Reshaping a helical minibinder against a PIN domain protein

The starting design was an 84-residue minibinder whose two helices lay against a largely helical surface of a PIN domain-containing protein from Betaproteobacteria. All structures and outcomes described here were computed, not measured.

Target sequence: MASALIDASALAALFGRNPIQTQKYDELLALASLEHWALATTWPCVAKACALIAPPGRFALLNWLGKEAIFIFPFEQTALLDFSALMMRHTHPPKDEAGQKGGESEMDLAEASLYRLAVETGVTRIMTLDGLDFARYRLPDGRQFEIL

Starting binder sequence: MSERERERRLRELERELAEVLRDVEASKAEFARRLEEAGEDEAELERIRAEARRKLGRYMIREFSLYNAIADTEAEIEALRRAR

In silico complex, binder last:
Amino acid sequence: MASALIDASALAALFGRNPIQTQKYDELLALASLEHWALATTWPCVAKACALIAPPGRFALLNWLGKEAIFIFPFEQTALLDFSALMMRHTHPPKDEAGQKGGESEMDLAEASLYRLAVETGVTRIMTLDGLDFARYRLPDGRQFEIL
Amino acid sequence: MSERERERRLRELERELAEVLRDVEASKAEFARRLEEAGEDEAELERIRAEARRKLGRYMIREFSLYNAIADTEAEIEALRRAR
């Protein structure tokens, strides 16, 4: 059975008013529906997606998610300890030759939650517009995210 | 457009969404049948998948557009109510 994760950027893109950005994910969701992929995200990703989309598109996203189109994994409160440790390890990005820090080198809460979900489920296939960020992460078993 | 006119449009959009969702299910069932009939013919399977991505993808575009239109209409109704 195929499975995939969806991050905040991809969720936001589905309800963006730019059809060029949305078409890829519309087609991936269509294939997922036909082939019965198990699709999942996390509550931090939902919250971040809401922040990325202005009203009223934000409400369209929430209404769609409320119809259970995608499973939202309910991490227990103690998972925050794991998120904190993950984010801490990714707060100090490698220095380049100039000693400059990359602007997107920090893992945020939504990314940490999705990283943890990948660990919990074994699913590495991911729908994201931030493929460069996810390409840098390595799961504890050595696998990389597969960017769809 | 009056609040009552916007409420009628909202119901129309919801009916259209329900119709699109039914058409998606019917189309999925037809593609599923064609995939089964193709068996292990990998070239035919890939052709069917490519066709399905395009056709079902267009339905998904309509679905998300309808969610946005419903939200737009709801926001307009709320704005009219607040202006009173």

The binder's first helix touched target Ser33 and Leu34. Its second helix supplied most of the interface, running from target Glu35 and Glu27, past Phe15 and Trp64, to Pro56. Each candidate was compared with the parent, the best design up to that point. Changes always refer to binder residues.

Leu56Ala shortened a second-helix leucine that rested on target Ala30 and Leu34. The predicted effect was strongly negative, and the candidate could not be placed reliably on the target. Alanine probably left too little side chain to cover this hydrophobic patch.

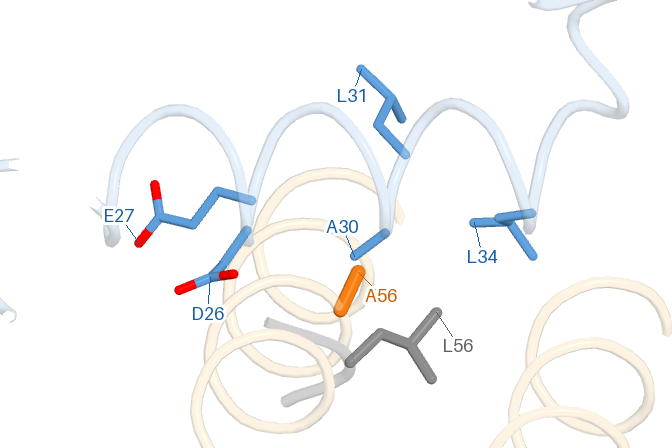
Leu56Ala, overlaid on the parent's pose near target Ala30 and Leu34, with the old side chain gray, the new one orange and target residues blue. Only one of the repeated predictions is pictured each time, with dashes for its possible hydrogen bonds; the discussion ignores those that don't recur across predictions.

Ala75Leu enlarged a residue late in the second helix that only grazed target Pro56. The predicted effect was large and positive. Leucine packed against target Pro56 and Phe59, apparently burying nonpolar surface beyond alanine's reach. Although binder Asn68 and Asp72 lost their contacts with target Arg17, this candidate became the parent.

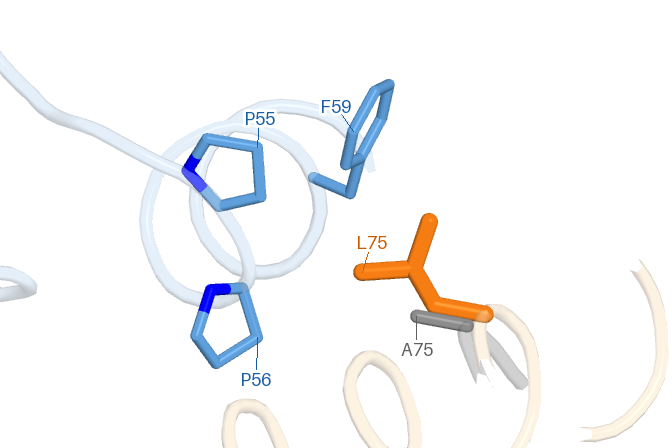
Ala75Leu beside target Pro55, Pro56 and Phe59.

Leu75Gln put a polar side chain in place of that leucine on target Pro56 and Phe59. Its predicted effect was strongly negative. Glutamine merely brushed target Pro55, Pro56 and Phe59, suggesting that the site needed hydrophobic character as well as length.

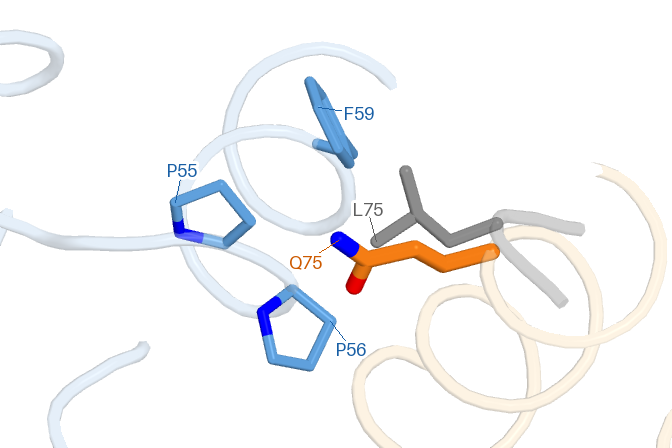
Leu75Gln with target Pro55, Pro56 and Phe59.

Arg49His replaced a second-helix arginine that lay against target Leu31 and formed a salt bridge with target Glu35. The predicted effect was negative. Histidine offered Glu35 a hydrogen bond, but being shorter and mostly uncharged, it was probably a poor substitute for the ion pair. Binder Leu56 also lost touch with target Leu34.

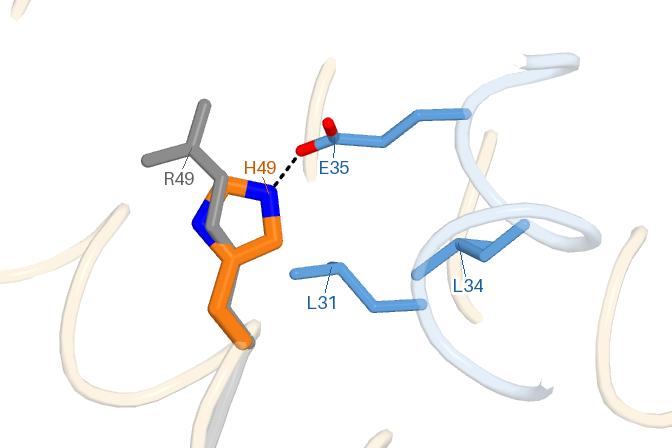
Arg49His near target Leu31, Leu34 and Glu35.

Ile61Thr altered a mid-helix residue that sat against target Asp26. Here the predicted effect was positive. Threonine formed a hydrogen bond to the aspartate, likely a better partner for a carboxylate than isoleucine's hydrocarbon. The change was carried forward.

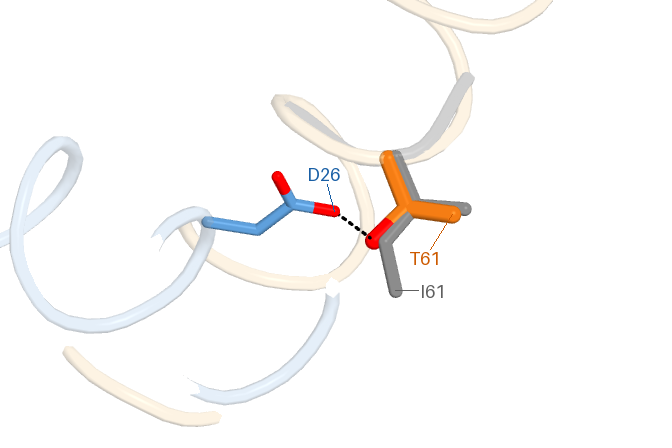
Ile61Thr beside target Asp26.

Met60Val shortened the neighboring residue, which contacted target Asp26, Leu29 and Ala30. The predicted effect was neutral, so the parent stayed. Valine reached the same three residues, and although nearby contacts shifted, methionine's extra length seemed dispensable.

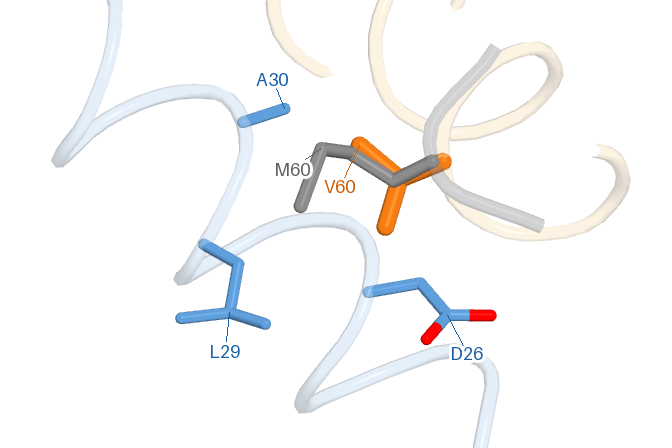
Met60Val with target Asp26, Leu29 and Ala30.

Leu35Val+Arg53Glu changed a first-helix leucine on target Leu34 and a second-helix arginine against target Glu27. Together they had a strongly negative predicted effect. Valine made no lasting contact, glutamate lay against target Leu31 instead of Glu27, and binder Lys28 and Phe31 lost target Leu34. Lost packing and repulsion between glutamates were both plausible causes.

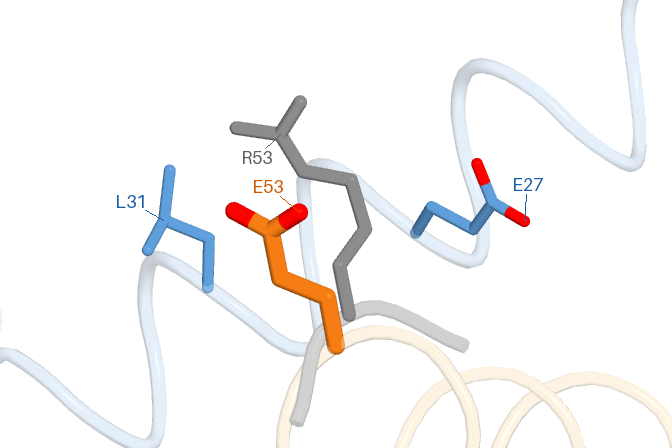
Arg53Glu near target Glu27 and Leu31.

Leu56Phe+Tyr67Lys replaced the leucine on target Ala30 and Leu34 and a second-helix tyrosine on target Ala60, Asn63 and Trp64. The predicted effect was large and negative. No dependable binding arrangement emerged, and this candidate alone could not show which change was responsible.

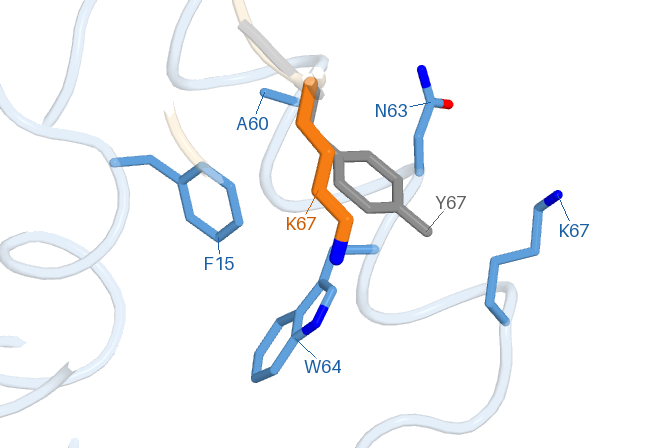
Tyr67Lys, overlaid on the parent's pose near target Ala60, Asn63, Trp64 and Lys67.

Phe64Leu+Asn68Leu changed two residues a helical turn apart. The phenylalanine touched target Leu14, Phe15, Asp26, Leu29 and Trp64, while the asparagine hydrogen-bonded to the backbone of target Gly57. The pair's predicted effect was positive, making this the new parent. Binder Leu64 kept only target Phe15 and Trp64, while binder Leu68 covered target Phe15, Pro56 and Ala60. Binder Leu56 lost target Ala30. The two new leucines may have fitted this nonpolar surface better, but neither was tested alone.

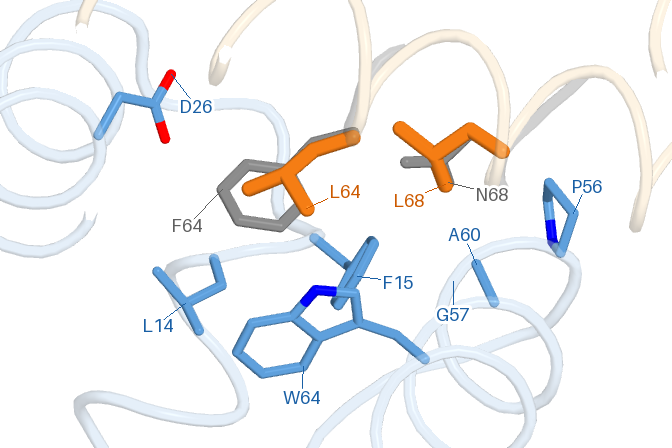
Phe64Leu+Asn68Leu with target Phe15, Pro56, Gly57, Ala60 and Trp64.

Ala71His introduced a ring where a second-helix alanine met target Phe59 and Ala60. The predicted effect was negative. Histidine kept both contacts and added target Asn63, but was probably too bulky for this close approach. Touching more of the target did not mean fitting it better.

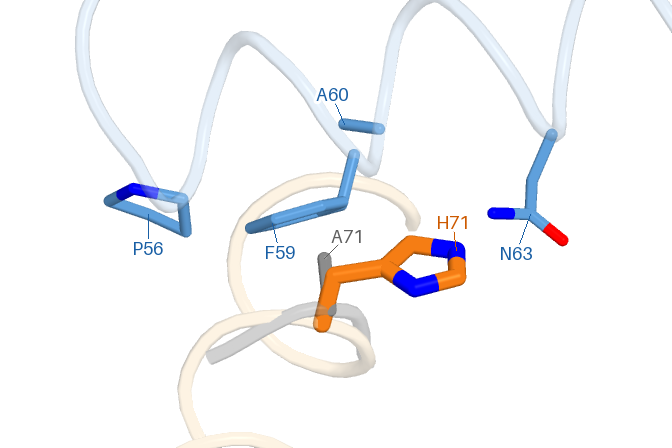
Ala71His near target Phe59, Ala60 and Asn63.

Arg53Tyr exchanged the arginine against target Glu27 for an uncharged aromatic residue. This had a strongly negative predicted effect. Tyrosine contacted target Leu31 instead, and binder Lys28, Phe31 and Leu35 all lost target Leu34. Removing the charge or adding the ring may have displaced the first helix.

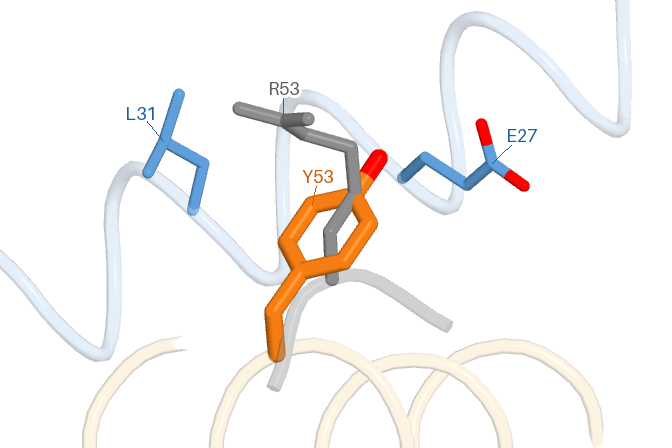
Arg53Tyr beside target Glu27 and Leu31.

Arg53Lys placed a different basic residue at the same site against target Glu27. The predicted effect was negligible, and arginine was retained. Lysine touched both target Glu27 and Leu31. Alongside the glutamate and tyrosine candidates, this suggested a preference for a flexible, positively charged side chain.

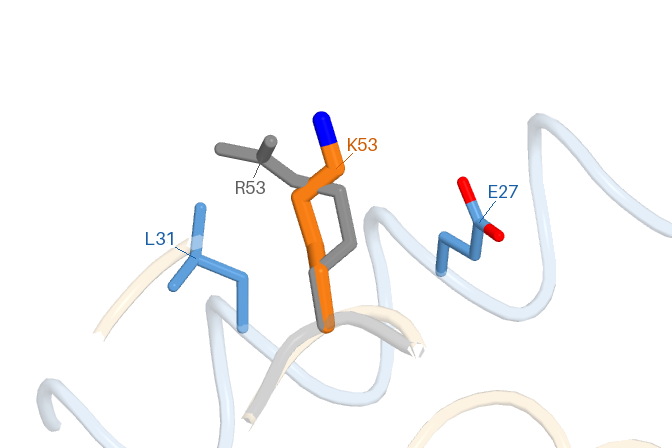
Arg53Lys with target Glu27 and Leu31.

Tyr67His put a smaller ring in place of the tyrosine, which now rested on target Asn63 and Trp64. The predicted effect came out negative. Histidine held on to Trp64 alone, presumably covering less of the surface.

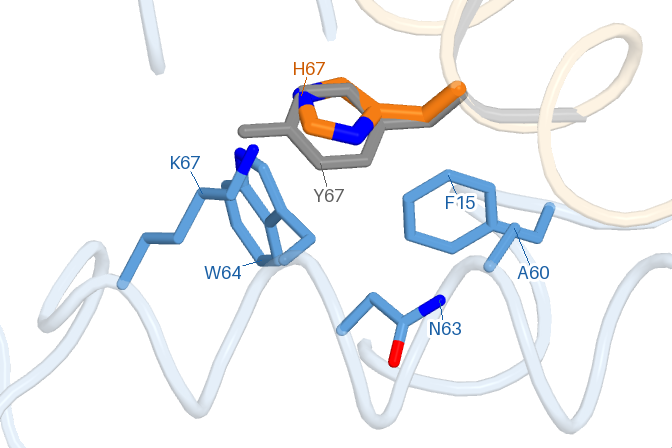
Tyr67His near target Asn63 and Trp64.

Tyr67Lys, this time by itself, replaced the same tyrosine on target Asn63 and Trp64. Its predicted effect was strongly negative, and the binder had no reliable placement. Lysine removed the aromatic ring and may have been repelled by nearby target Lys67. This change could therefore have been enough to explain the earlier result with Leu56Phe.

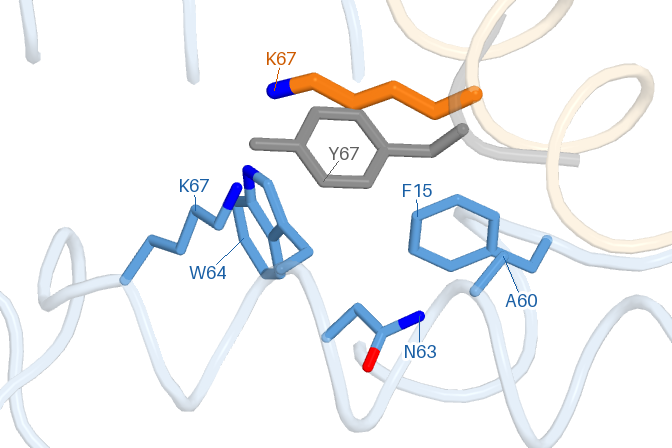
Tyr67Lys near target Asn63, Trp64 and Lys67.

Leu56Phe+Leu75Ala enlarged the leucine on target Leu34 and trimmed the one on target Pro56 and Phe59. The combined predicted effect was strongly negative. Phenylalanine still met target Leu34, but alanine had no stable contact. Binder Lys28 and Leu35 lost some packing, and the Arg49 salt bridge to target Glu35 disappeared. Undoing the earlier gain at position 75 probably contributed, leaving the phenylalanine's share uncertain.

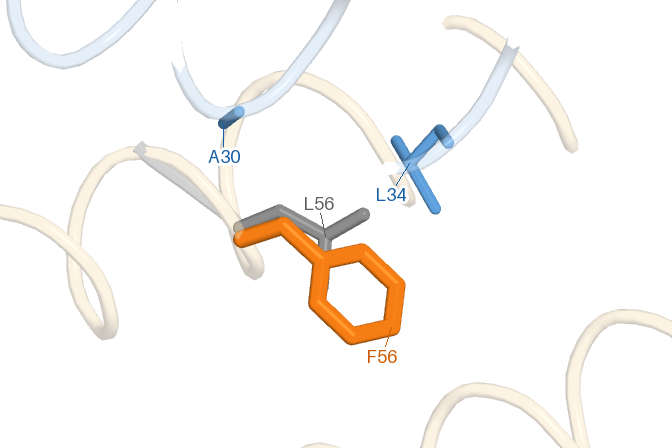
Leu56Phe beside target Ala30 and Leu34.

Leu56Tyr+Glu74Phe changed the leucine on target Leu34 and a glutamate that just skimmed target Asn63. The predicted effect was large and negative. Tyrosine reached target Ala30 and Leu34, while phenylalanine found no consistent partner. Binder Ala52 gained contact with target Leu34, but Lys28, Phe31 and Leu35 lost it. The tyrosine may have crowded out the first helix, though its role was not isolated.

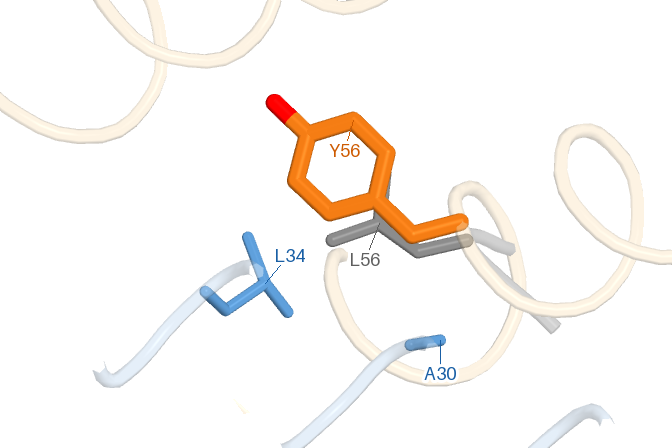
Leu56Tyr beside target Ala30 and Leu34.

Arg49Trp+Glu63Thr replaced the arginine paired with target Glu35 and a glutamate at the fringe of target Trp64. For this pair, the predicted effect was strongly negative. Tryptophan lay against target Leu31, Leu34 and Glu35, and threonine made no persistent contact. As with histidine at position 49, losing the salt bridge was a likely cost, although the second change may also have mattered.

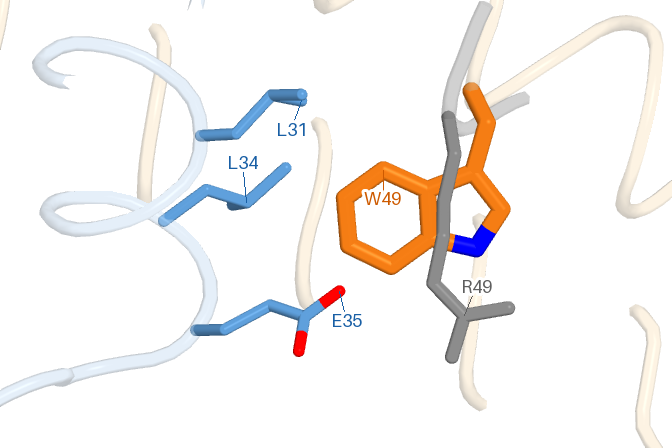
Arg49Trp with target Leu31, Leu34 and Glu35.

Ala71Leu put a larger hydrophobic residue where alanine met target Phe59 and Ala60. The predicted effect was strongly negative. Leucine touched only Ala60, and despite some new contacts elsewhere, binder Leu64 and Tyr67 both lost target Trp64. Like the histidine result, this pointed to limited room at position 71.

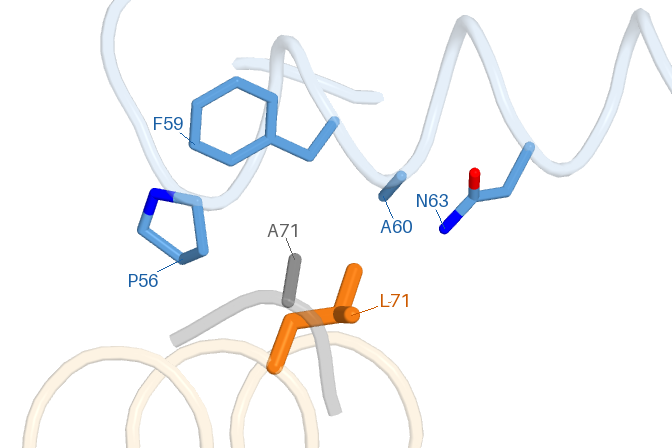
Ala71Leu near target Phe59 and Ala60.

The best design carried Ile61Thr+Phe64Leu+Asn68Leu+Ala75Leu. Relative to the start, the predicted effect was large and positive, and the interface was modelled with confidence.

Final binder sequence: MSERERERRLRELERELAEVLRDVEASKAEFARRLEEAGEDEAELERIRAEARRKLGRYMTRELSLYLAIADTELEIEALRRAR

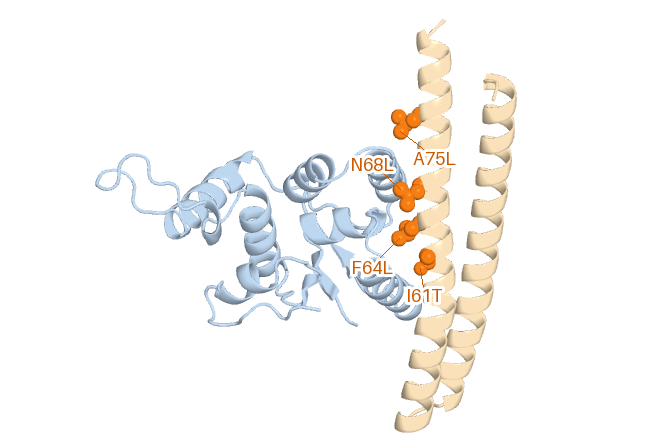
The final complex, with the target pale blue, the binder pale orange and side chains that differ from the start shown as orange spheres.

For this target, the predictions favored a hydrophobic face along the binder's second helix. Leu75 covered target Pro56 and Phe59, the Leu64 and Leu68 pair shared target Phe15, and Tyr67 laid a large ring against target Trp64. Between them, position 71 was best left as alanine. Leu56 joined first-helix Lys28, Phe31 and Leu35 around target Leu34, while position 60 accepted methionine or valine. The target's acidic residues favored polar partners on the binder: Arg49 for Glu35, arginine or lysine at 53 for Glu27, and Thr61 for Asp26.

The predictions argued against alanine or glutamine at binder position 75, bulk at 71, histidine or lysine at 67, alanine at 56, and loss of positive charge at 49 or 53. Aromatic residues at 56 also appeared unfavorable, though they were only tried alongside other changes.